# Side-chain replacements in a minibinder against an LprI-like protein

The target was a lysozyme inhibitor LprI-like N-terminal domain-containing protein from Xenorhabdus szentirmaii, possibly represented here by a single domain. Its site combined helices and loops rich in aromatic residues and methionines with two neighbouring glutamates.

Target sequence: MRILVIILLIFSTRVFSYEIDDRLDKCLGNDYTTLGMAACYAKAAGEWDNELNKEYQLILSSLDDNGKKTFKASQLAWVKYRDNYFEFLKNGYPGSGTMWRVFSAEERMNVVKQKVVSLQNLRESLSPK

The binder was a 63-residue design that met this site with two helices.

Starting sequence: MTKEEKLEQLREEAAEFAADYERLRKRLIENGLGTPEIMERLSATYRKQVRIFAQAEEEIEKQ

Structure prediction before any mutation:
């Protein structure tokens, strides 16, 4: 029962990740404006952030006290990296036009998506066989 | 807007996007920020938008 529930939770988060990509693709196909595309990426970034929180909690729950401490420290360092990169994307290239608007929105989404995939891979590596 | 007006606006937006892409690409290289990874990601975003502009043009022409 518990092993099956853990396996289902792992597969469920992977399936939901595919659904985020599918919703993004639909959103991009419905709006060809650069403002619309940036909004599509922002929405997907929020969905990836929700998945990040889920993956973080699943890993945390599987760790002993020392593992929890060091994993929390690692995640906090990544959050600082993310916030600094987001600040660069927002303010680092004055006079940027429509290409930068779309690229920076996609970059903000991808920073979070890449971390989710990394945590999913870590969680699968930590799972009992 | 008429079909022709929609097509003209789309084509103008696509042309301005292409010009901004080239300007941004050059600025990144000139400022020493144009790593192969950054340039490939920028190019991939550009190609995706070009595909979307082409699809939108086809959809408008069907109207």
């Amino acid at each position: 029962m518990r092993i099956l529930v853990i396996i289902l939770l792992i597969f469920s988060t992977r399936v939901f990740s595919y659904e985020i990509d599918d919703r993004l693709d639909k959103c991009l196909g419905n709006d060809y404006t650069t403002l619309g595309m940036a909004a599509c990426y922002a929405k997907a970034a929020g969905e990836w952030d929700n998945e990040l929180n889920k993956e973080y909690q699943l890993i945390l729950s599987s760790l002993d006290d020392n593992g929890k401490k060091t994993f929390k420290a690692s995640q906090l360092a990544w959050v600082k990296y993310r916030d600094n990169y987001f600040e660069f994307l927002k303010n680092g290239y004055p006079g940027s036009g429509t290409m930068w608007r779309v690229f920076s929105a996609e970059e903000r989404m991808n920073v979070v998506k890449q971390k989710v995939v990394s945590l999913q891979n870590l969680r699968e590596s930590l799972s009992p066989k | 807007m008429t079909k022709e007006e929609k097509l003209e606006q789309l084509r103008e937006e696509a042309a301005e996007f292409a010009a901004d892409y080239e300007r941004l690409r050059k600025r990144l290289i000139e400022n020493g920020l144009g790593t192969p990874e950054i340039m490939e990601r920028l190019s991939a975003t550009y190609r995706k938008q070009v595909r979307i502009f082409a699809q939108a043009e086809e959809e408008i022409e069907k109207q």

All structures and effects described here were predicted by computation, and none was tested experimentally. Each candidate was compared with the parent sequence, the best design up to that point.

## Arg41→Glu/Ile52→Ala

The Arg41→Glu/Ile52→Ala candidate was predicted to lose affinity for the target. A salt bridge to target Glu107 gave way to two adjacent negative charges, while the smaller Ala52 retained target Tyr32 and Met37 but no longer reached target Leu28. Either replacement could have contributed.

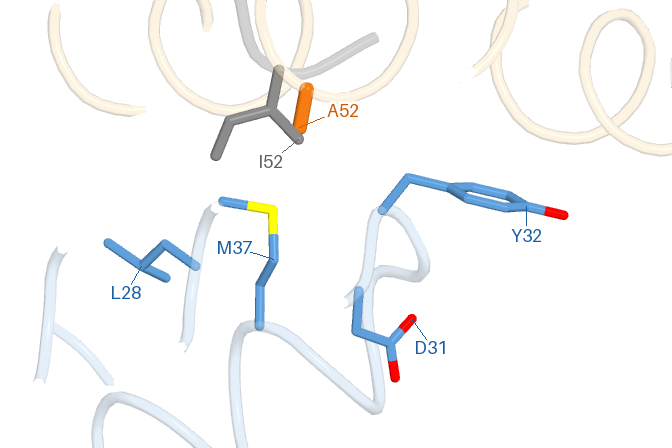
Ile52→Ala beside target Leu28, Tyr32 and Met37, with the old side chain gray, the new one orange and target residues blue. These views use one predicted model apiece and draw its polar contacts as dashes; the description keeps to bonds found in a majority of the models.

## Arg41→Glu

Under Arg41→Glu alone, predicted affinity fell sharply. The complex could not be modelled reliably, plausibly because attraction to target Glu107 had become repulsion. The contacts did not explain why the loss was milder when Ala52 was also present.

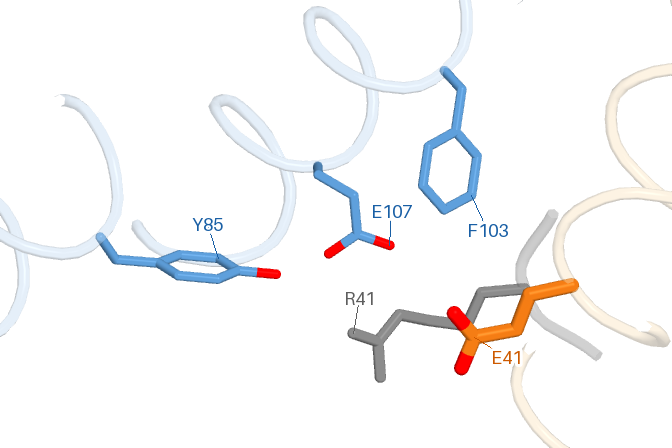
Arg41→Glu with target Tyr85, Phe103 and Glu107.

## Asp20→Gly

Computed binding after Asp20→Gly was weaker. Asp20 had hydrogen-bonded to the backbone of target Thr98 and Met99, whereas glycine only grazed this loop. A new bond from binder Arg27 to the backbone of target Pro94 apparently could not compensate.

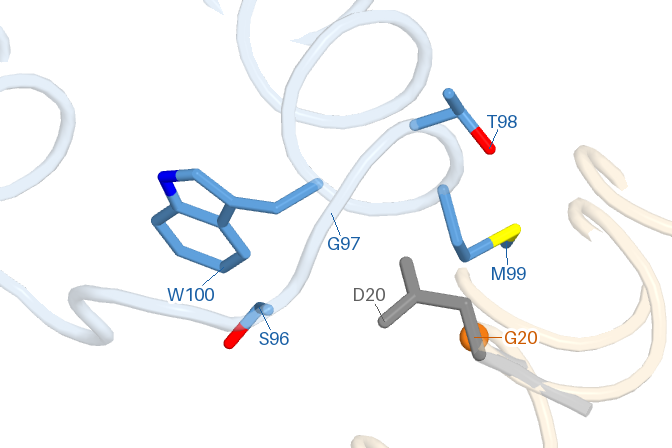
Asp20→Gly with target residues Ser96 to Trp100.

## Leu42→Val

The Leu42→Val candidate was predicted to bind more strongly than the parent sequence, and was carried forward. Leucine had touched target Met99 and Phe103; valine kept only Phe103. Binder Asp20 meanwhile exchanged its contacts with target Met99 for another hydrogen bond to Thr98. The shorter side chain may have let this target loop settle more comfortably.

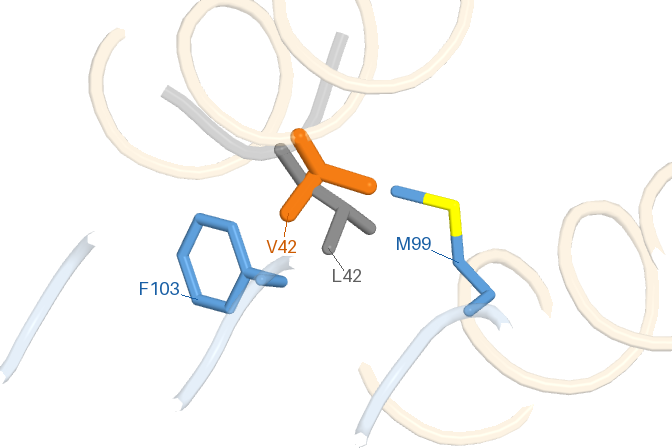
Leu42→Val with target Met99 and Phe103.

## Tyr46→Ile

The predicted consequence of Tyr46→Ile was greatly weakened binding. Tyrosine had rested against target Met99, and with isoleucine no dependable arrangement emerged. Aromatic rings associate favorably with methionine sulfur, an interaction that a branched aliphatic side chain probably could not replace.

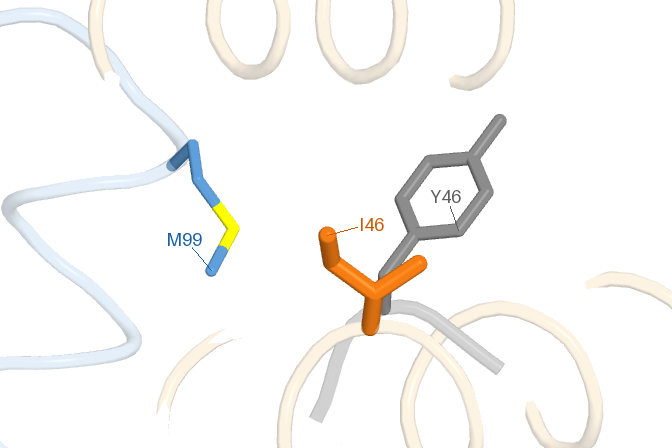
Tyr46→Ile with target Met99.

## Arg41→Lys/Thr45→Val

The Arg41→Lys/Thr45→Val candidate was expected to lose affinity. Lysine preserved the salt bridge to target Glu107 and added contact with Phe103. Valine matched threonine's packing against target Met99, Val102 and Phe103 but lacked the hydroxyl that had bonded to Glu106. That loss was a plausible cause, although neither replacement was examined alone.

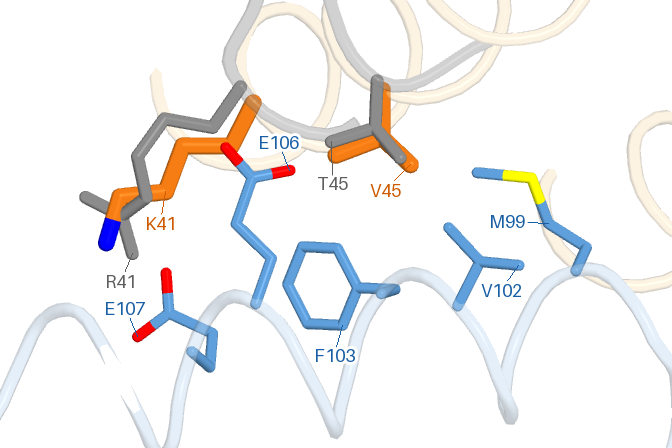
Arg41→Lys/Thr45→Val with target Phe103, Glu106 and Glu107.

## Phe17→Tyr/Tyr46→Ser

Under Phe17→Tyr/Tyr46→Ser, modelled affinity dropped steeply, and the binder's placement became uncertain. Phe17 had sat among target Thr34, Thr98, Met99 and Val102, where an added hydroxyl might be hard to accommodate. Serine also removed a ring from beside Met99, so the two effects could not be separated.

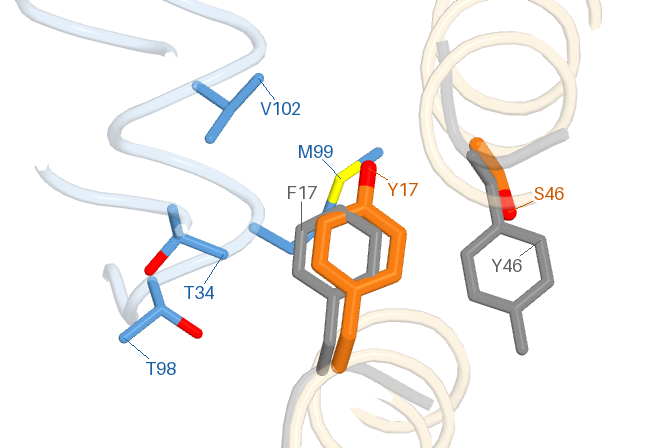
Phe17→Tyr/Tyr46→Ser with target Thr34, Thr98, Met99 and Val102.

## Leu24→Asp

Predicted binding after Leu24→Asp was stronger, and Asp24 joined Val42 in the parent sequence. Leucine had lain against target Tyr93, Met99 and Trp100. Aspartate still touched Trp100, hydrogen-bonded to that residue's backbone, and bonded to Tyr93 through its own backbone. Binder Leu28 also reached Trp100. A seemingly hydrophobic patch thus appeared to reward a polar partner for its main chain.

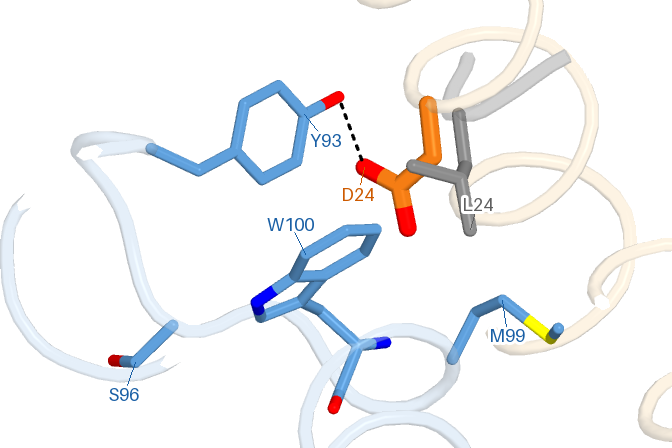
Leu24→Asp with target Tyr93, Met99 and Trp100.

## Arg27→Ser

The Arg27→Ser candidate was a weaker predicted binder than the parent sequence. Serine stayed against target Tyr93 but lost arginine's bond to the Pro94 backbone, presumably for lack of reach. Elsewhere, binder Gln9 gained a hydrogen bond to target Tyr32, while binder Glu13 lost one to target Thr34.

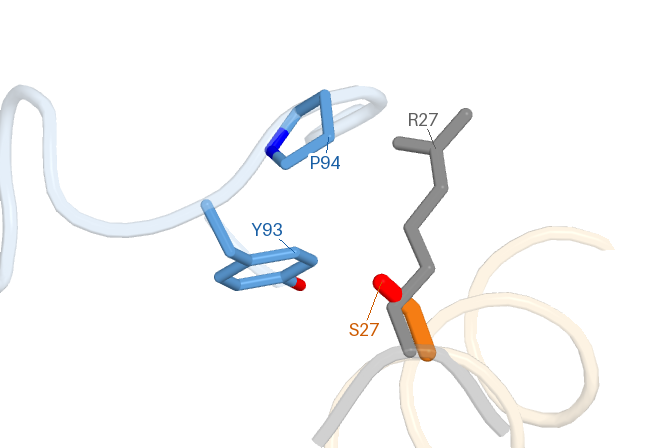
Arg27→Ser with target Tyr93 and Pro94.

## Phe17→Val

The computed consequence of Phe17→Val was severely weakened binding, without a well-defined complex. Valine was probably too small to span target Thr34, Thr98, Met99 and Val102 as the phenyl ring had.

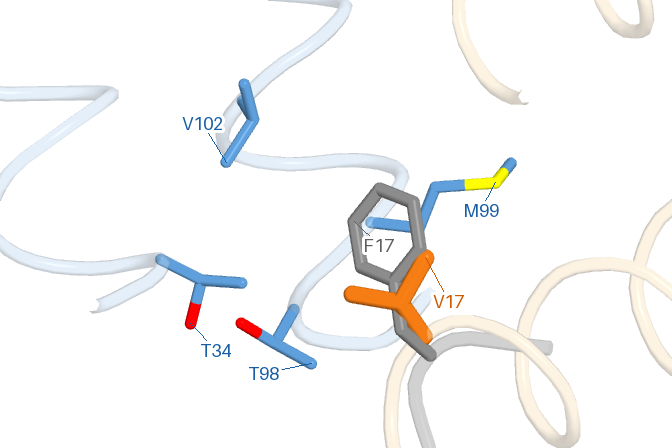
Phe17→Val with target Thr34, Thr98, Met99 and Val102.

## Arg23→Lys

The Arg23→Lys candidate was predicted to keep roughly the affinity of the parent sequence, and was not retained. Arginine had only brushed target Gly97 and lysine made no persistent contact, consistent with a peripheral position.

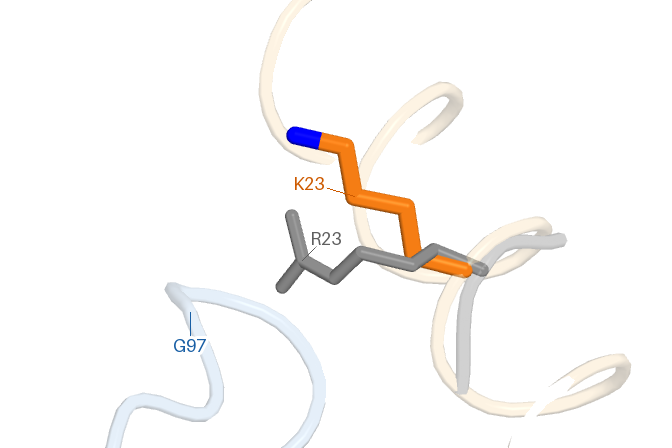
Arg23→Lys with target Gly97.

## Glu13→Gln/Leu33→Asn

Under Glu13→Gln/Leu33→Asn, predicted affinity went down markedly. Glutamine remained against target Thr33 but lost glutamate's hydrogen bond to the Thr34 backbone. In the binder's loop, Asn33 kept little of leucine's packing against target Phe88, and elsewhere binder Phe53 left target Tyr32. Both polar and hydrophobic losses may have mattered.

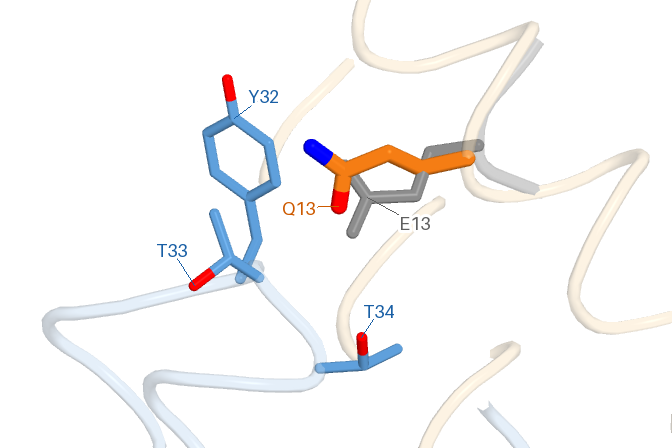
Glu13→Gln with target Tyr32, Thr33 and Thr34.

## Thr45→Asn

Modelled binding after Thr45→Asn was much weaker, and no reliable placement was found. Threonine had both bonded to target Glu106 and fitted against Met99, Val102 and Phe103. Asparagine can also form hydrogen bonds, but its larger, more polar amide probably suited those nonpolar surroundings poorly.

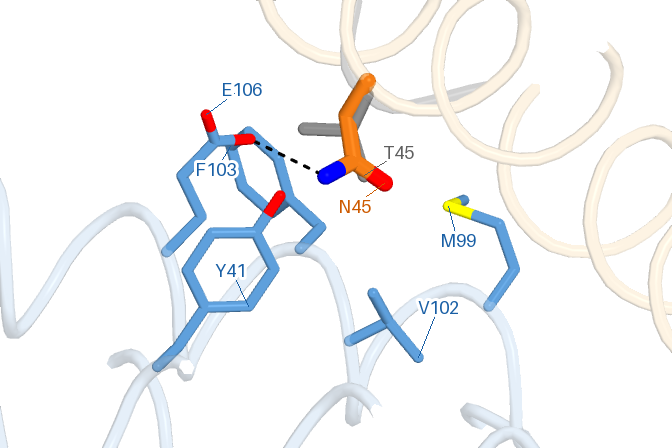
Thr45→Asn with target Met99, Val102, Phe103 and Glu106.

## Glu13→Lys

The Glu13→Lys candidate was predicted to be a far weaker binder than the parent sequence. Lysine, whose charged amine cannot accept a hydrogen bond, left target Thr33 and Thr34 for Tyr32. The binder seemed to shift: its Phe17 traded target Thr34 and Thr98 for Met37, and its Asp24 gained bonds to the target backbone that evidently did not offset the losses.

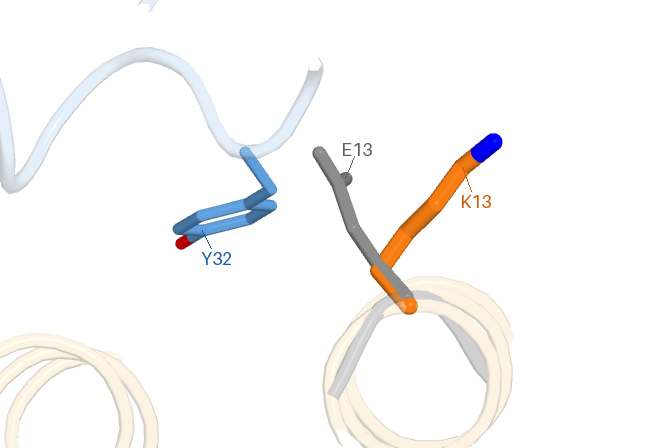
Glu13→Lys with target Tyr32, the old binder superimposed on the new pose.

## Glu13→Leu/Gln49→Phe

The expected consequence of Glu13→Leu/Gln49→Phe was much weaker binding. Leu13 touched target Tyr32, and Phe49 spread across target Leu28, Met37, Tyr41 and Val102. However, the original side chains' bonds to the backbone of target Thr34 and Tyr32 disappeared, suggesting that added hydrophobic contact was a poor substitute.

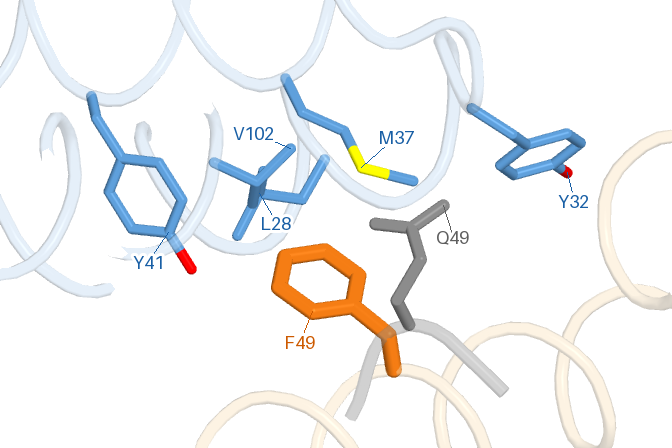
Gln49→Phe with target Leu28, Tyr32, Met37, Tyr41 and Val102.

## Glu13→Phe

The Glu13→Phe candidate was predicted to lose a great deal of affinity. The ring contacted target Tyr32, Thr33, Thr34 and Met37 but could not bond to the Thr34 backbone, and binder Gln49 lost its bond to Tyr32. Every replacement of Glu13 had removed the Thr34 bond, pointing to the carboxylate as an anchor.

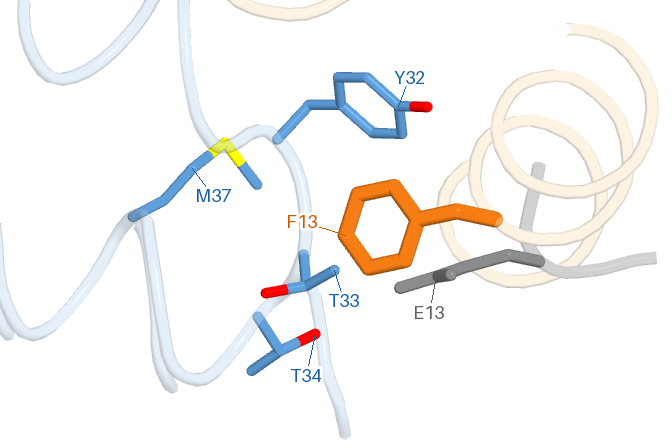
Glu13→Phe with target Tyr32, Thr33, Thr34 and Met37.

## Phe17→Ile

Under Phe17→Ile, computed affinity declined heavily, leaving no trustworthy model of the complex. As with valine, hydrophobicity alone seemed insufficient; the space between target Thr34, Thr98, Met99 and Val102 apparently favored a broad, flat ring.

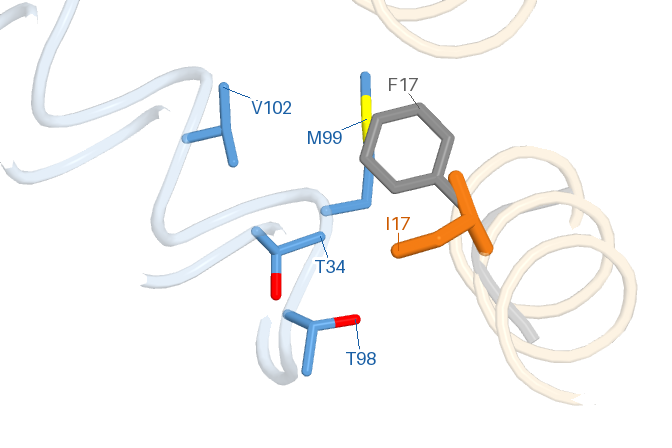
Phe17→Ile with target Thr34, Thr98, Met99 and Val102.

## Asp20→Ser

Predicted binding after Asp20→Ser was about the same, and Asp20 was kept. Aspartate had bonded to the side chain and backbone of target Thr98; serine bonded to the backbone of Thr98 and Met99. Alongside the earlier glycine result, this suggested that hydrogen bonding mattered more here than charge.

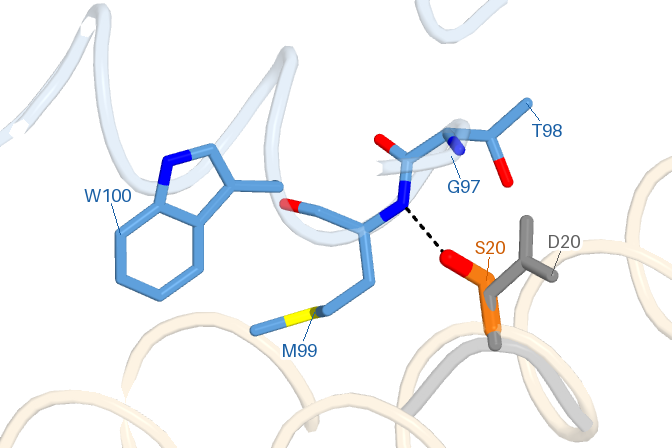
Asp20→Ser with target residues Gly97 to Trp100.

## Ile38→Phe/Gln49→Arg

The Ile38→Phe/Gln49→Arg candidate was a stronger predicted binder than the parent sequence, and both replacements were retained. Ile38 had made no lasting contact, whereas Phe38 reached target Trp100 and Phe103. Arg49 preserved glutamine's bond to the target Tyr32 backbone and its contact with Met37, while adding packing and a hydrogen bond at Thr34, which binder Phe17 no longer touched. Either replacement, or both, could have produced the gain.

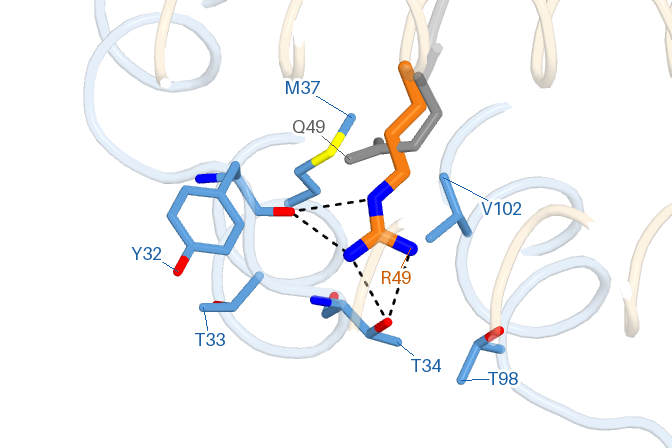
Gln49→Arg with target Tyr32, Thr34 and Met37.

## Leu24→Asp/Ile38→Phe/Leu42→Val/Gln49→Arg

The best design combined these four replacements and was predicted to bind far more strongly than the starting sequence.

Final sequence: MTKEEKLEQLREEAAEFAADYERDRKRLIENGLGTPEFMERVSATYRKRVRIFAQAEEEIEKQ

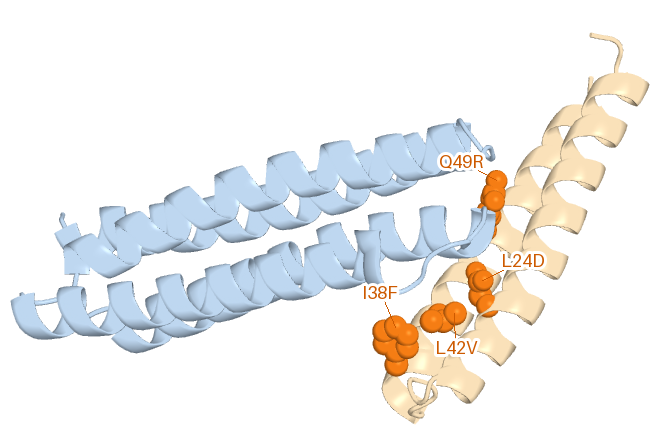
The final complex, with the target pale blue, the binder pale orange and the replaced side chains as orange spheres.

## What the predictions favored

The predictions favored a nonpolar centre around target Met99, Val102 and Phe103, covered by binder Phe17, Tyr46 and a compact Val42. Binder Thr45 suited the boundary, combining packing with a hydroxyl for target Glu106, and a positive charge at binder position 41 complemented target Glu107.

Around this centre, they favored partners for the target's backbone: binder Glu13, Asp24, aspartate or serine at position 20, and possibly Arg27, although its bond was absent from the final model. Binder Phe38 and Arg49 were favored as a pair, while position 23 tolerated lysine.

The changes to avoid, on these predictions, were branched aliphatic residues in place of the binder's rings at 17 and 46, a negative charge at 41, asparagine at 45, glycine at 20, serine at 27, and loss of the carboxylate at 13, even in exchange for broader hydrophobic contact.